# Shaping a nanobody against a cupin domain

The target is a cupin type-2 domain-containing protein, a member of a family built around a small β-barrel. Its site combines loops and strands, with an exposed tryptophan among many charged side chains.

Target sequence: MSNAKDYPYATHLDVKFPGLSIVDVPALVRACTDRWYNQTLCRVNDSVVRLGVMEGEYHWHKHENDDEFFFVLEGHFIIDLEDRSIDLRPREGFVVPKGVVHCTRAPERAVILMVETAAVVPTGDA

Starting nanobody (VHH): QVQLQESGGGLVQAGGSLRLSCAASGRTSGISRMGWYRQAPGKERELVATINRGGSIYYADSVRGRFTIARDNAKNTVYLQMNSLNPEDTAVYYCNAAVDTGDRHVTGRYWGQGTQVTVSS

Predicted starting complex, target first:
């Protein structure tokens, strides 16, 4: 086993929109020039909603204690599972349950929402 | 329309090493991922290691630190270096390739015929 690769991005954990504020996704998407950029929009109870502007692929990982919901706003987002791949189009969503190993990728620029617990380790537990 | 040819299996004593190879031929341009699965007698087939086109690698916990997967893009070949083998690694090892089809109702997954790895104590 080699050292884990340096991951191509960090998840930005600061919550950008407090309660009673419009979550201005279009402005954030327009401002984003990175290939893979994951940021936190808002908190709802013990969960957060994150915004990803993504092109490329993430690493294989799993979250032992946290489900992840992915919802596509723009483009084409693929979730590789052990036995199949899930091809999500705009306005489609998918839950990866806790304990399920997966790798996410966007062959071309995609914009997605994610809902997950605030305590999640974004790079995965394993 | 992808064909996979495995090689490198065989009999080895515990603590030994083997290197498996899998060459892909046919319509290989769409391959998004290649990897290795294994199936021991009486057990379900399990993922051992996989490498994505972009270089992302996964190892099952049971092989992490002992096995290394690598891909030679020029030859469309994936290798699995298996070190510190133990009898529990005994299984038929299957190469797998996944292809993005663009049609989510069509699974583009291809399997080799398998190669036996036997680790004697």
């Amino acid at each position: 086993m080699s050292n884990a690769k340096d991951y191509p991005y960090a998840t930005h954990l600061d919550v950008k929109f407090p309660g009673l504020s419009i979550v201005d996704v279009p402005a954030l998407v327009r401002a984003c020039t990175d290939r893979w950029y994951n940021q936190t929009l808002c908190r709802v109870n013990d969960s957060v909603v994150r915004l990803g502007v993504m092109e490329g692929e993430y690493h294989w990982h799993k979250h032992e204690n946290d489900d992840e919901f992915f919802f596509v706003l723009e483009g084409h987002f693929i979730i590789d599972l052990e036995d199949r791949s899930i091809d999500l189009r705009p306005r489609e969503g998918f839950v990866v349950p806790k304990g399920v190993v997966h790798c996410t990728r966007a062959p071309e620029r995609a914009v997605i929402l994610m809902v997950e617990t605030a305590a999640v380790v974004p790079t995965g537990d394993a | 329309q992808v064909q996979l040819q495995e090689s490198g299996g065989g009999l080895v004593q515990a603590g030994g090493s083997l290197r498996l190879s899998c060459a892909a031929s046919g319509r290989t341009s769409g391959i998004s991922r290649m990897g290795w699965y294994r199936q021991a007698p009486g057990k379900e087939r399990e993922l051992v290691a996989t490498i994505n086109r972009g270089g992302s690698i996964y190892y099952a916990d049971s092989v992490r630190g002992r096995f290394t997967i690598a891909r030679d893009n020029a030859k469309n070949t994936v290798y699995l270096q298996m070190n510190s083998l133990n009898p529990e690694d005994t299984a038929v090892y299957y190469c797998n390739a996944a292809v993005d089809t663009g049609d989510r109702h069509v699974t583009g997954r291809y399997w080799g015929q398998g190669t036996q790895v036997t680790v004697s104590s």

Nothing here rests on a binding experiment: every structure and every effect is a prediction. Residues are numbered sequentially along each chain, not by an antibody scheme.

At the start, the binder's CDR2 lies against target Glu57 and Trp60, its framework meets target Glu82, and CDR3 reaches target Asp83, Asp87, Arg89, Glu92 and Arg105. Each step mutates the template, meaning the best design so far, and is compared with it. Mutations always refer to the binder.

## CDR2 and the surface around target Trp60

Step 1 makes Ser56Val in CDR2, which is predicted to impair binding severely. The serine hydrogen-bonds to the backbone of target Tyr58, which a valine side chain cannot do, and the variant has no reliable pose. With its present neighbours, position 56 seems to depend on that bond. Ser56 stays.

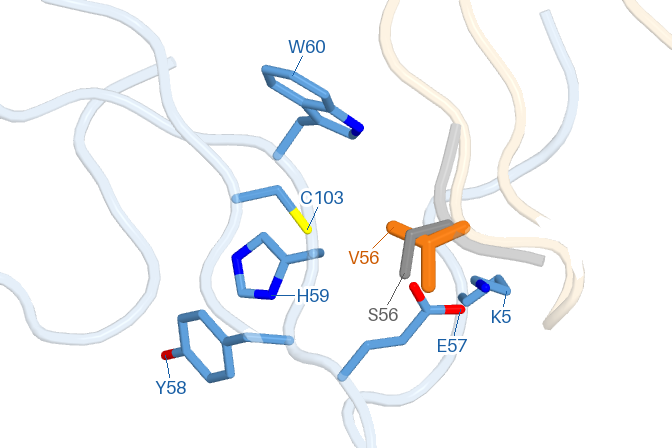
Ser56Val laid onto the template's pose near target Glu57, Tyr58 and Trp60, with the old side chain gray, the new one orange and target residues blue. The close-ups each come from a single predicted structure, whose polar contacts are dashed; only those that persist from model to model count as bonds in the text.

Step 2 pairs Tyr58Phe in CDR2 with Arg104His in CDR3, and is also predicted to impair binding greatly. Binder Tyr58 rests on target Trp60 and Val101, while Arg104 lies against target Asp87 and forms a salt bridge with Glu92. Phenylalanine keeps the ring, whereas histidine gives up reach and most of the charge. That suggests the arginine is the greater loss, but no dependable pose confirms it. Both are dropped.

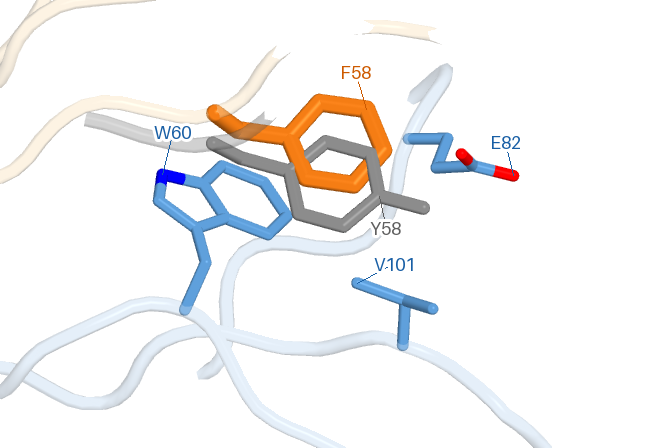
Tyr58Phe beside target Trp60, Glu82 and Val101.

Step 3 combines Arg33Lys in CDR1 with Thr50Ile, Ser56Thr and Tyr59Phe in CDR2. The set is predicted to impair binding. In the template, Arg33 and Thr50 both lean on target Trp60, and Arg33 also bonds to the backbone of target Leu81; Tyr59 has no steady contact. Lysine lacks arginine's flat, hydrogen-bonding head, so even a conservative swap could matter. The variant's placement is too uncertain to assign blame, and the template stands.

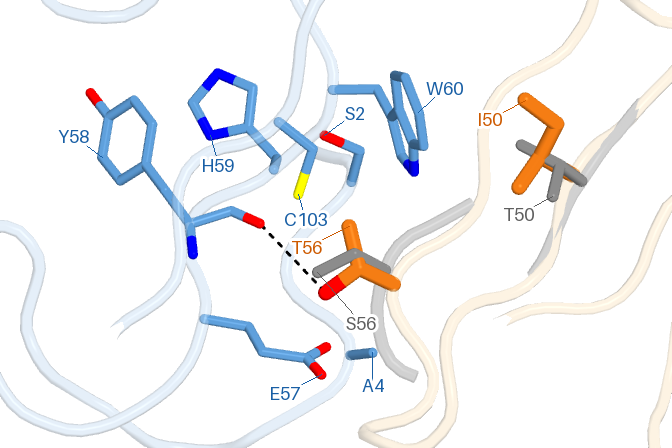
Ser56Thr and Thr50Ile near target Glu57, Tyr58 and Trp60.

In step 4, Thr50Phe, Asn52Met, Asp100Glu and Arg109Glu are together predicted to impair binding heavily. The first two put larger, nonpolar groups by target Trp60, removing Asn52's hydrogen bonds to it and to Glu57. In CDR3, the others lengthen the salt-bridge partner of target Arg105 and place an acid by target Glu82 and Asp83. Crowding or repulsion could be responsible, but no credible pose emerges. None is kept.

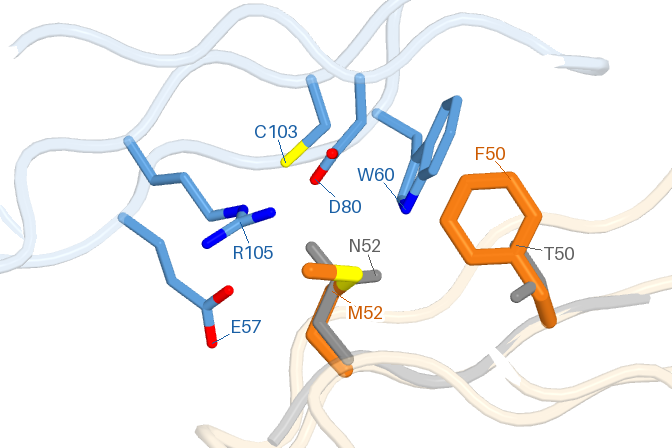
Asn52Met and Thr50Phe laid onto the template's pose near target Glu57, Trp60, Asp80 and Arg105.

## CDR3 and the target loop around Glu82

Step 5 introduces Ala98Phe in CDR3, and this mutation is predicted to improve binding. Alanine makes no steady contact, whereas the phenyl ring settles against target Asp83 and Arg84. Charged residues also have carbon atoms that a ring can cover. Elsewhere, binder Arg33 gains a salt bridge with target Asp80 and a hydrogen bond to Ser85, and binder Asn52 bonds to Asp80 too. Filling the gap apparently helps seat the other loops. This design becomes the template.

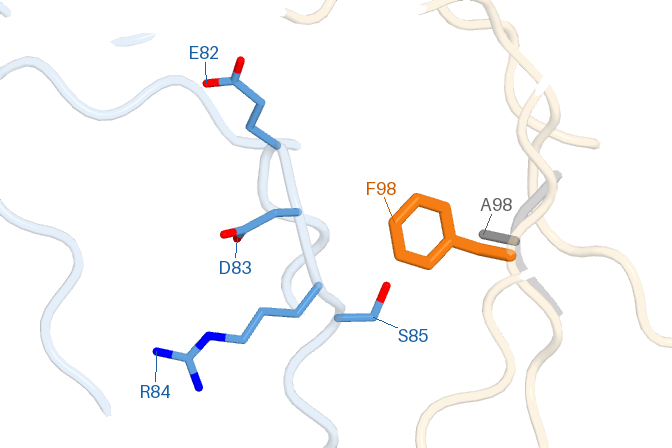
Ala98Phe beside target Glu82, Asp83, Arg84 and Ser85.

Step 6 tries Ser32Thr, Asn52Leu, Arg53Lys and Arg109Glu, a combination predicted to impair binding. Positions 32 and 53 only graze the target before and after. Leu52 trades hydrogen bonds for packing against target Glu57, Trp60, Asp80 and Cys103. Glu109 loses the arginine's backbone bond and close fit with target Asp83, and binder Arg33 loses its bond to target Ser85. An acid facing an acidic loop is a plausible culprit, though it is not tested alone. The set is discarded.

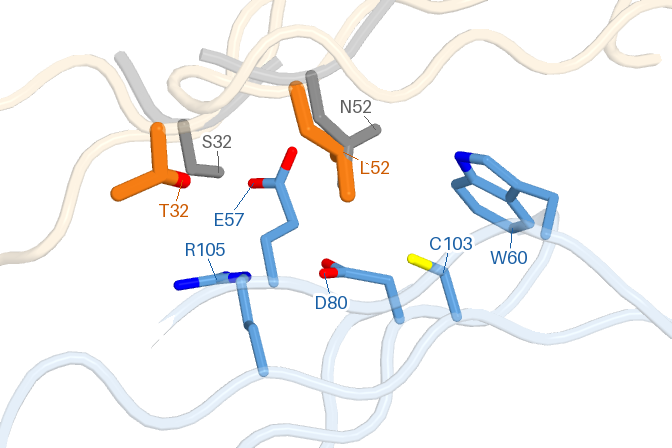
Asn52Leu and Ser32Thr near target Glu57, Trp60, Asp80, Cys103 and Arg105.

With Arg53Lys and Tyr58His, step 7 is predicted to leave binding about the same. Lys53 stays at the fringe of target Glu57. His58 preserves the ring contacts with target Trp60 and Val101, and adds packing and a hydrogen bond with Glu82. A new bond need not bring a net gain, perhaps because polar groups must shed water to form it. The template is unchanged.

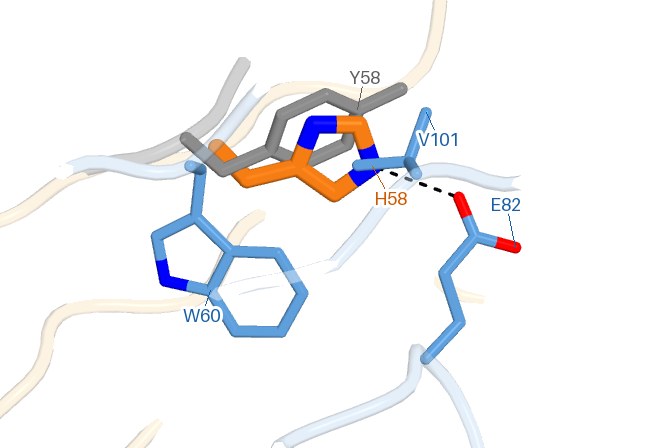
Tyr58His among target Trp60, Glu82 and Val101.

## The rim of the interface

Step 8 brings Gly54Ile and Arg104Phe, which are predicted to impair binding sharply, and neither is retained. Gly54 in CDR2 bonds to target Glu57 through its backbone, in a shape that branched isoleucine may not tolerate. Phenylalanine cannot reproduce Arg104's salt bridge with target Glu92. Either could explain why the variant finds no trustworthy pose.

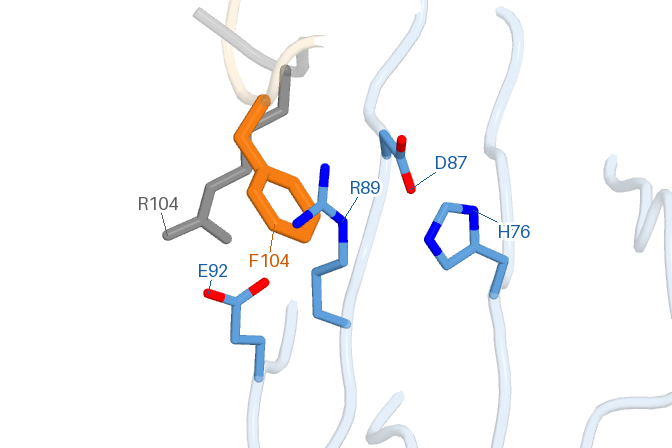
Arg104Phe laid onto the template's pose near target Asp87, Arg89 and Glu92.

Gly30Ser, in step 9, is predicted to make no real difference to binding. Neither residue at this CDR1 position holds a contact with the target, so the hydroxyl presumably has nothing to offer. Glycine remains.

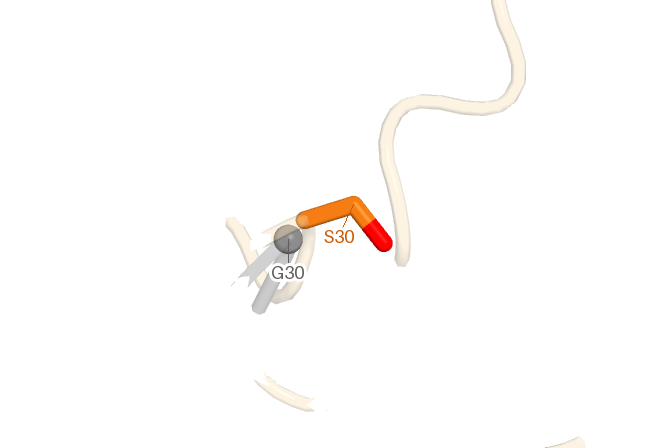
Gly30Ser, with no target residue close enough to be drawn.

Step 10 joins Ser29Phe, Tyr58His, Thr101Ser and Arg109His, and the result is predicted to improve binding. Position 29 stays clear of the target, and His58 again bonds to target Glu82. Ser101 gains a backbone hydrogen bond to target Arg89 that threonine lacked. His109 leaves the arginine's partner, target Asp83, to lie against Arg84 and bond to the backbone of Ser85. Binder Phe98 also leaves Asp83, for target Ile78 and Ser85, while CDR2 loses some hydrogen bonding. Since His58 brought no gain in step 7, the CDR3 rearrangement may be what counts, but no mutation is isolated. All four enter the template.

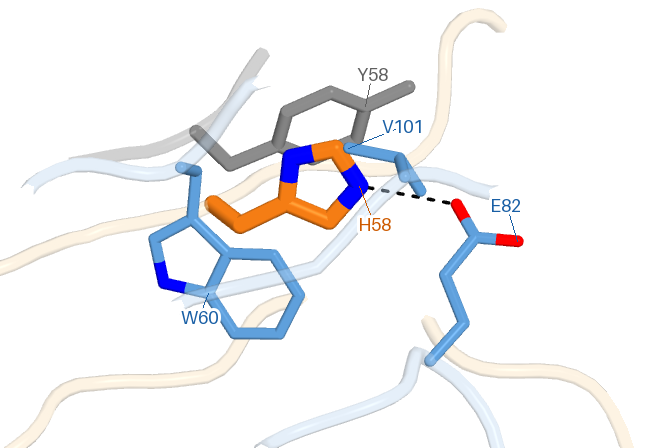
Tyr58His with target Trp60, Glu82 and Val101.

Step 11 makes Ser32Phe and Thr107His, for which the prediction is greatly impaired binding. Ser32 in CDR1 now hydrogen-bonds to target Arg105, while Thr107 in CDR3 sits on target Asp87 and bonds to Arg89. Rings may be too bulky where these small hydroxyl groups fit, although the variant's pose is too doubtful to show it. Both are rejected.

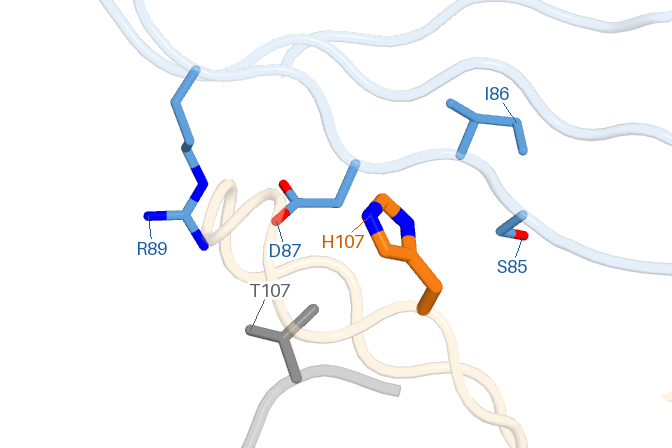
Thr107His laid onto the template's pose near target Ser85, Asp87 and Arg89.

Step 12 tests Arg53Lys alone, and predicted binding is essentially unchanged. Both side chains are positive and merely brush target Glu57, so they appear interchangeable here. Arg53 is kept.

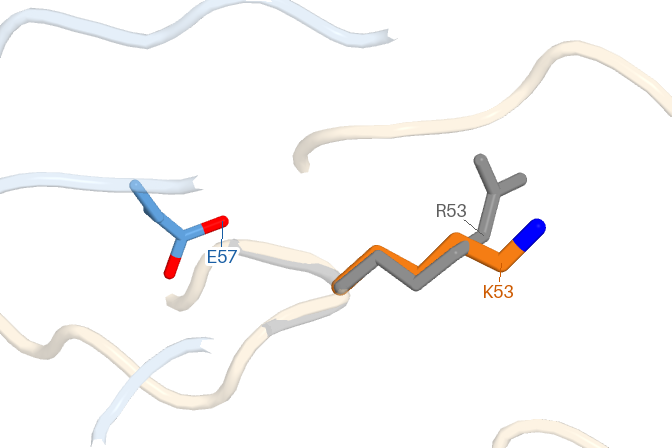
Arg53Lys near target Glu57.

## Around target Glu57, Glu82 and Arg84

In step 13, Asn52Leu and Ser56Val together are predicted to improve binding. Asn52 gives up its hydrogen bond to target Asp80, and leucine packs against target Glu57 and Arg105. Ser56 gives up bonds to target Glu57 and the Tyr58 backbone, and valine rests on Glu57. The pair may form a nonpolar patch over the carbon stems of these charged residues. Both are carried forward.

Yet Ser56Val alone was predicted to be very harmful in step 1, and Asn52Leu belonged to the unfavourable set in step 6. The new pairing, or the mutations adopted since, may account for the difference. A verdict on a mutation holds only for the background in which it is made.

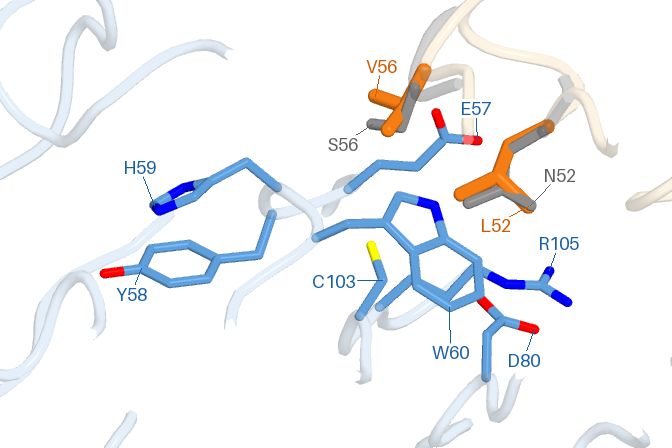
Asn52Leu and Ser56Val near target Glu57, Tyr58, Asp80 and Arg105.

Step 14 applies Arg53Lys, Val56Ser, His58Tyr and His109Gln, and is predicted to impair binding by a wide margin. Lys53 remains peripheral, and Ser56 recovers its hydrogen bonds. Binder Tyr58 still bonds to target Glu82 but no longer packs against it. Gln109 abandons target Arg84 and Ser85 for the backbone of Asp83, and binder Leu52 loses touch with target Arg105. The restored bonds evidently do not compensate, and the template holds.

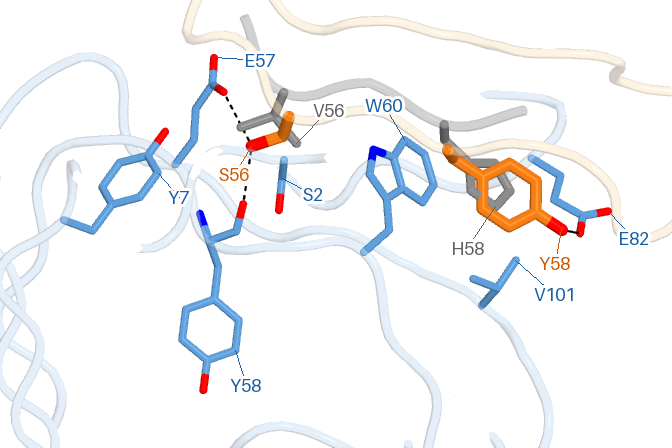
Val56Ser and His58Tyr near target Glu57, Tyr58, Trp60, Glu82 and Val101.

Step 15 makes only His58Tyr and His109Gln, which are likewise predicted to impair binding severely, so this pair suffices for a large loss. Their contacts change as in step 14. Binder Leu52 again parts from target Arg105, and binder Arg33 loses its packing on target Asp80 and its bond to Ser85. Tyrosine and histidine at 58 looked equivalent in step 7, which points to position 109, although that comparison used an earlier template. Both histidines stay.

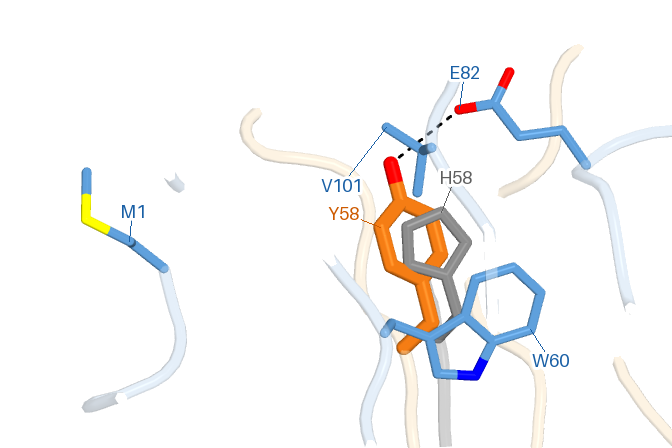
His58Tyr beside target Trp60, Glu82 and Val101.

## What the target asks of a binder

The best design comes from step 13 and carries Ser29Phe, Asn52Leu, Ser56Val, Tyr58His, Ala98Phe, Thr101Ser and Arg109His. It is predicted to bind far better than the starting nanobody, with a confidently modelled interface.

Final sequence: QVQLQESGGGLVQAGGSLRLSCAASGRTFGISRMGWYRQAPGKERELVATILRGGVIHYADSVRGRFTIARDNAKNTVYLQMNSLNPEDTAVYYCNAFVDSGDRHVTGHYWGQGTQVTVSS

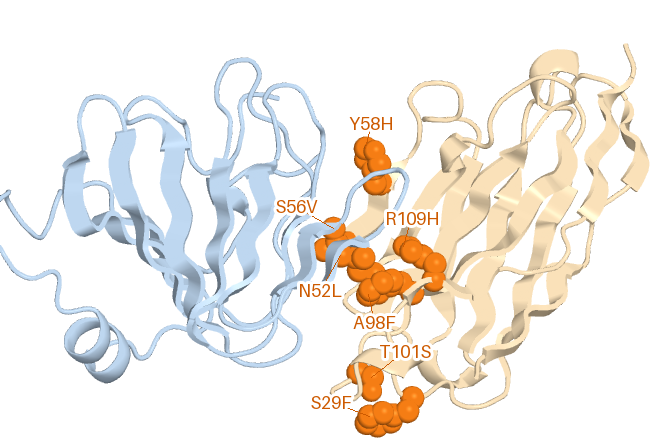
The final complex, with the target pale blue, the binder pale orange and the side chains that differ from the start as orange spheres.

The predictions favor rings on the binder against the target's 78–85 stretch: Phe98, the only gain traced to a single mutation, on target Ile78 and Ser85, and His109 on target Arg84. They also favor binder His58 between target Trp60, Glu82 and Val101, and, in this background, the aliphatic pair Leu52 and Val56 over target Glu57.

The favored design keeps its charged anchors: binder Arg33 for target Asp80, Asp100 for target Arg105, and Arg104 for target Asp87 and Glu92. It has small residues at binder positions 32, 50, 54 and 107, while positions 30 and 53 tolerate conservative changes. The predictions argue against bulk at those small positions, against replacing Arg33 or Arg104, and against glutamate or glutamine at 109, though each of these warnings comes from mutations made in combination.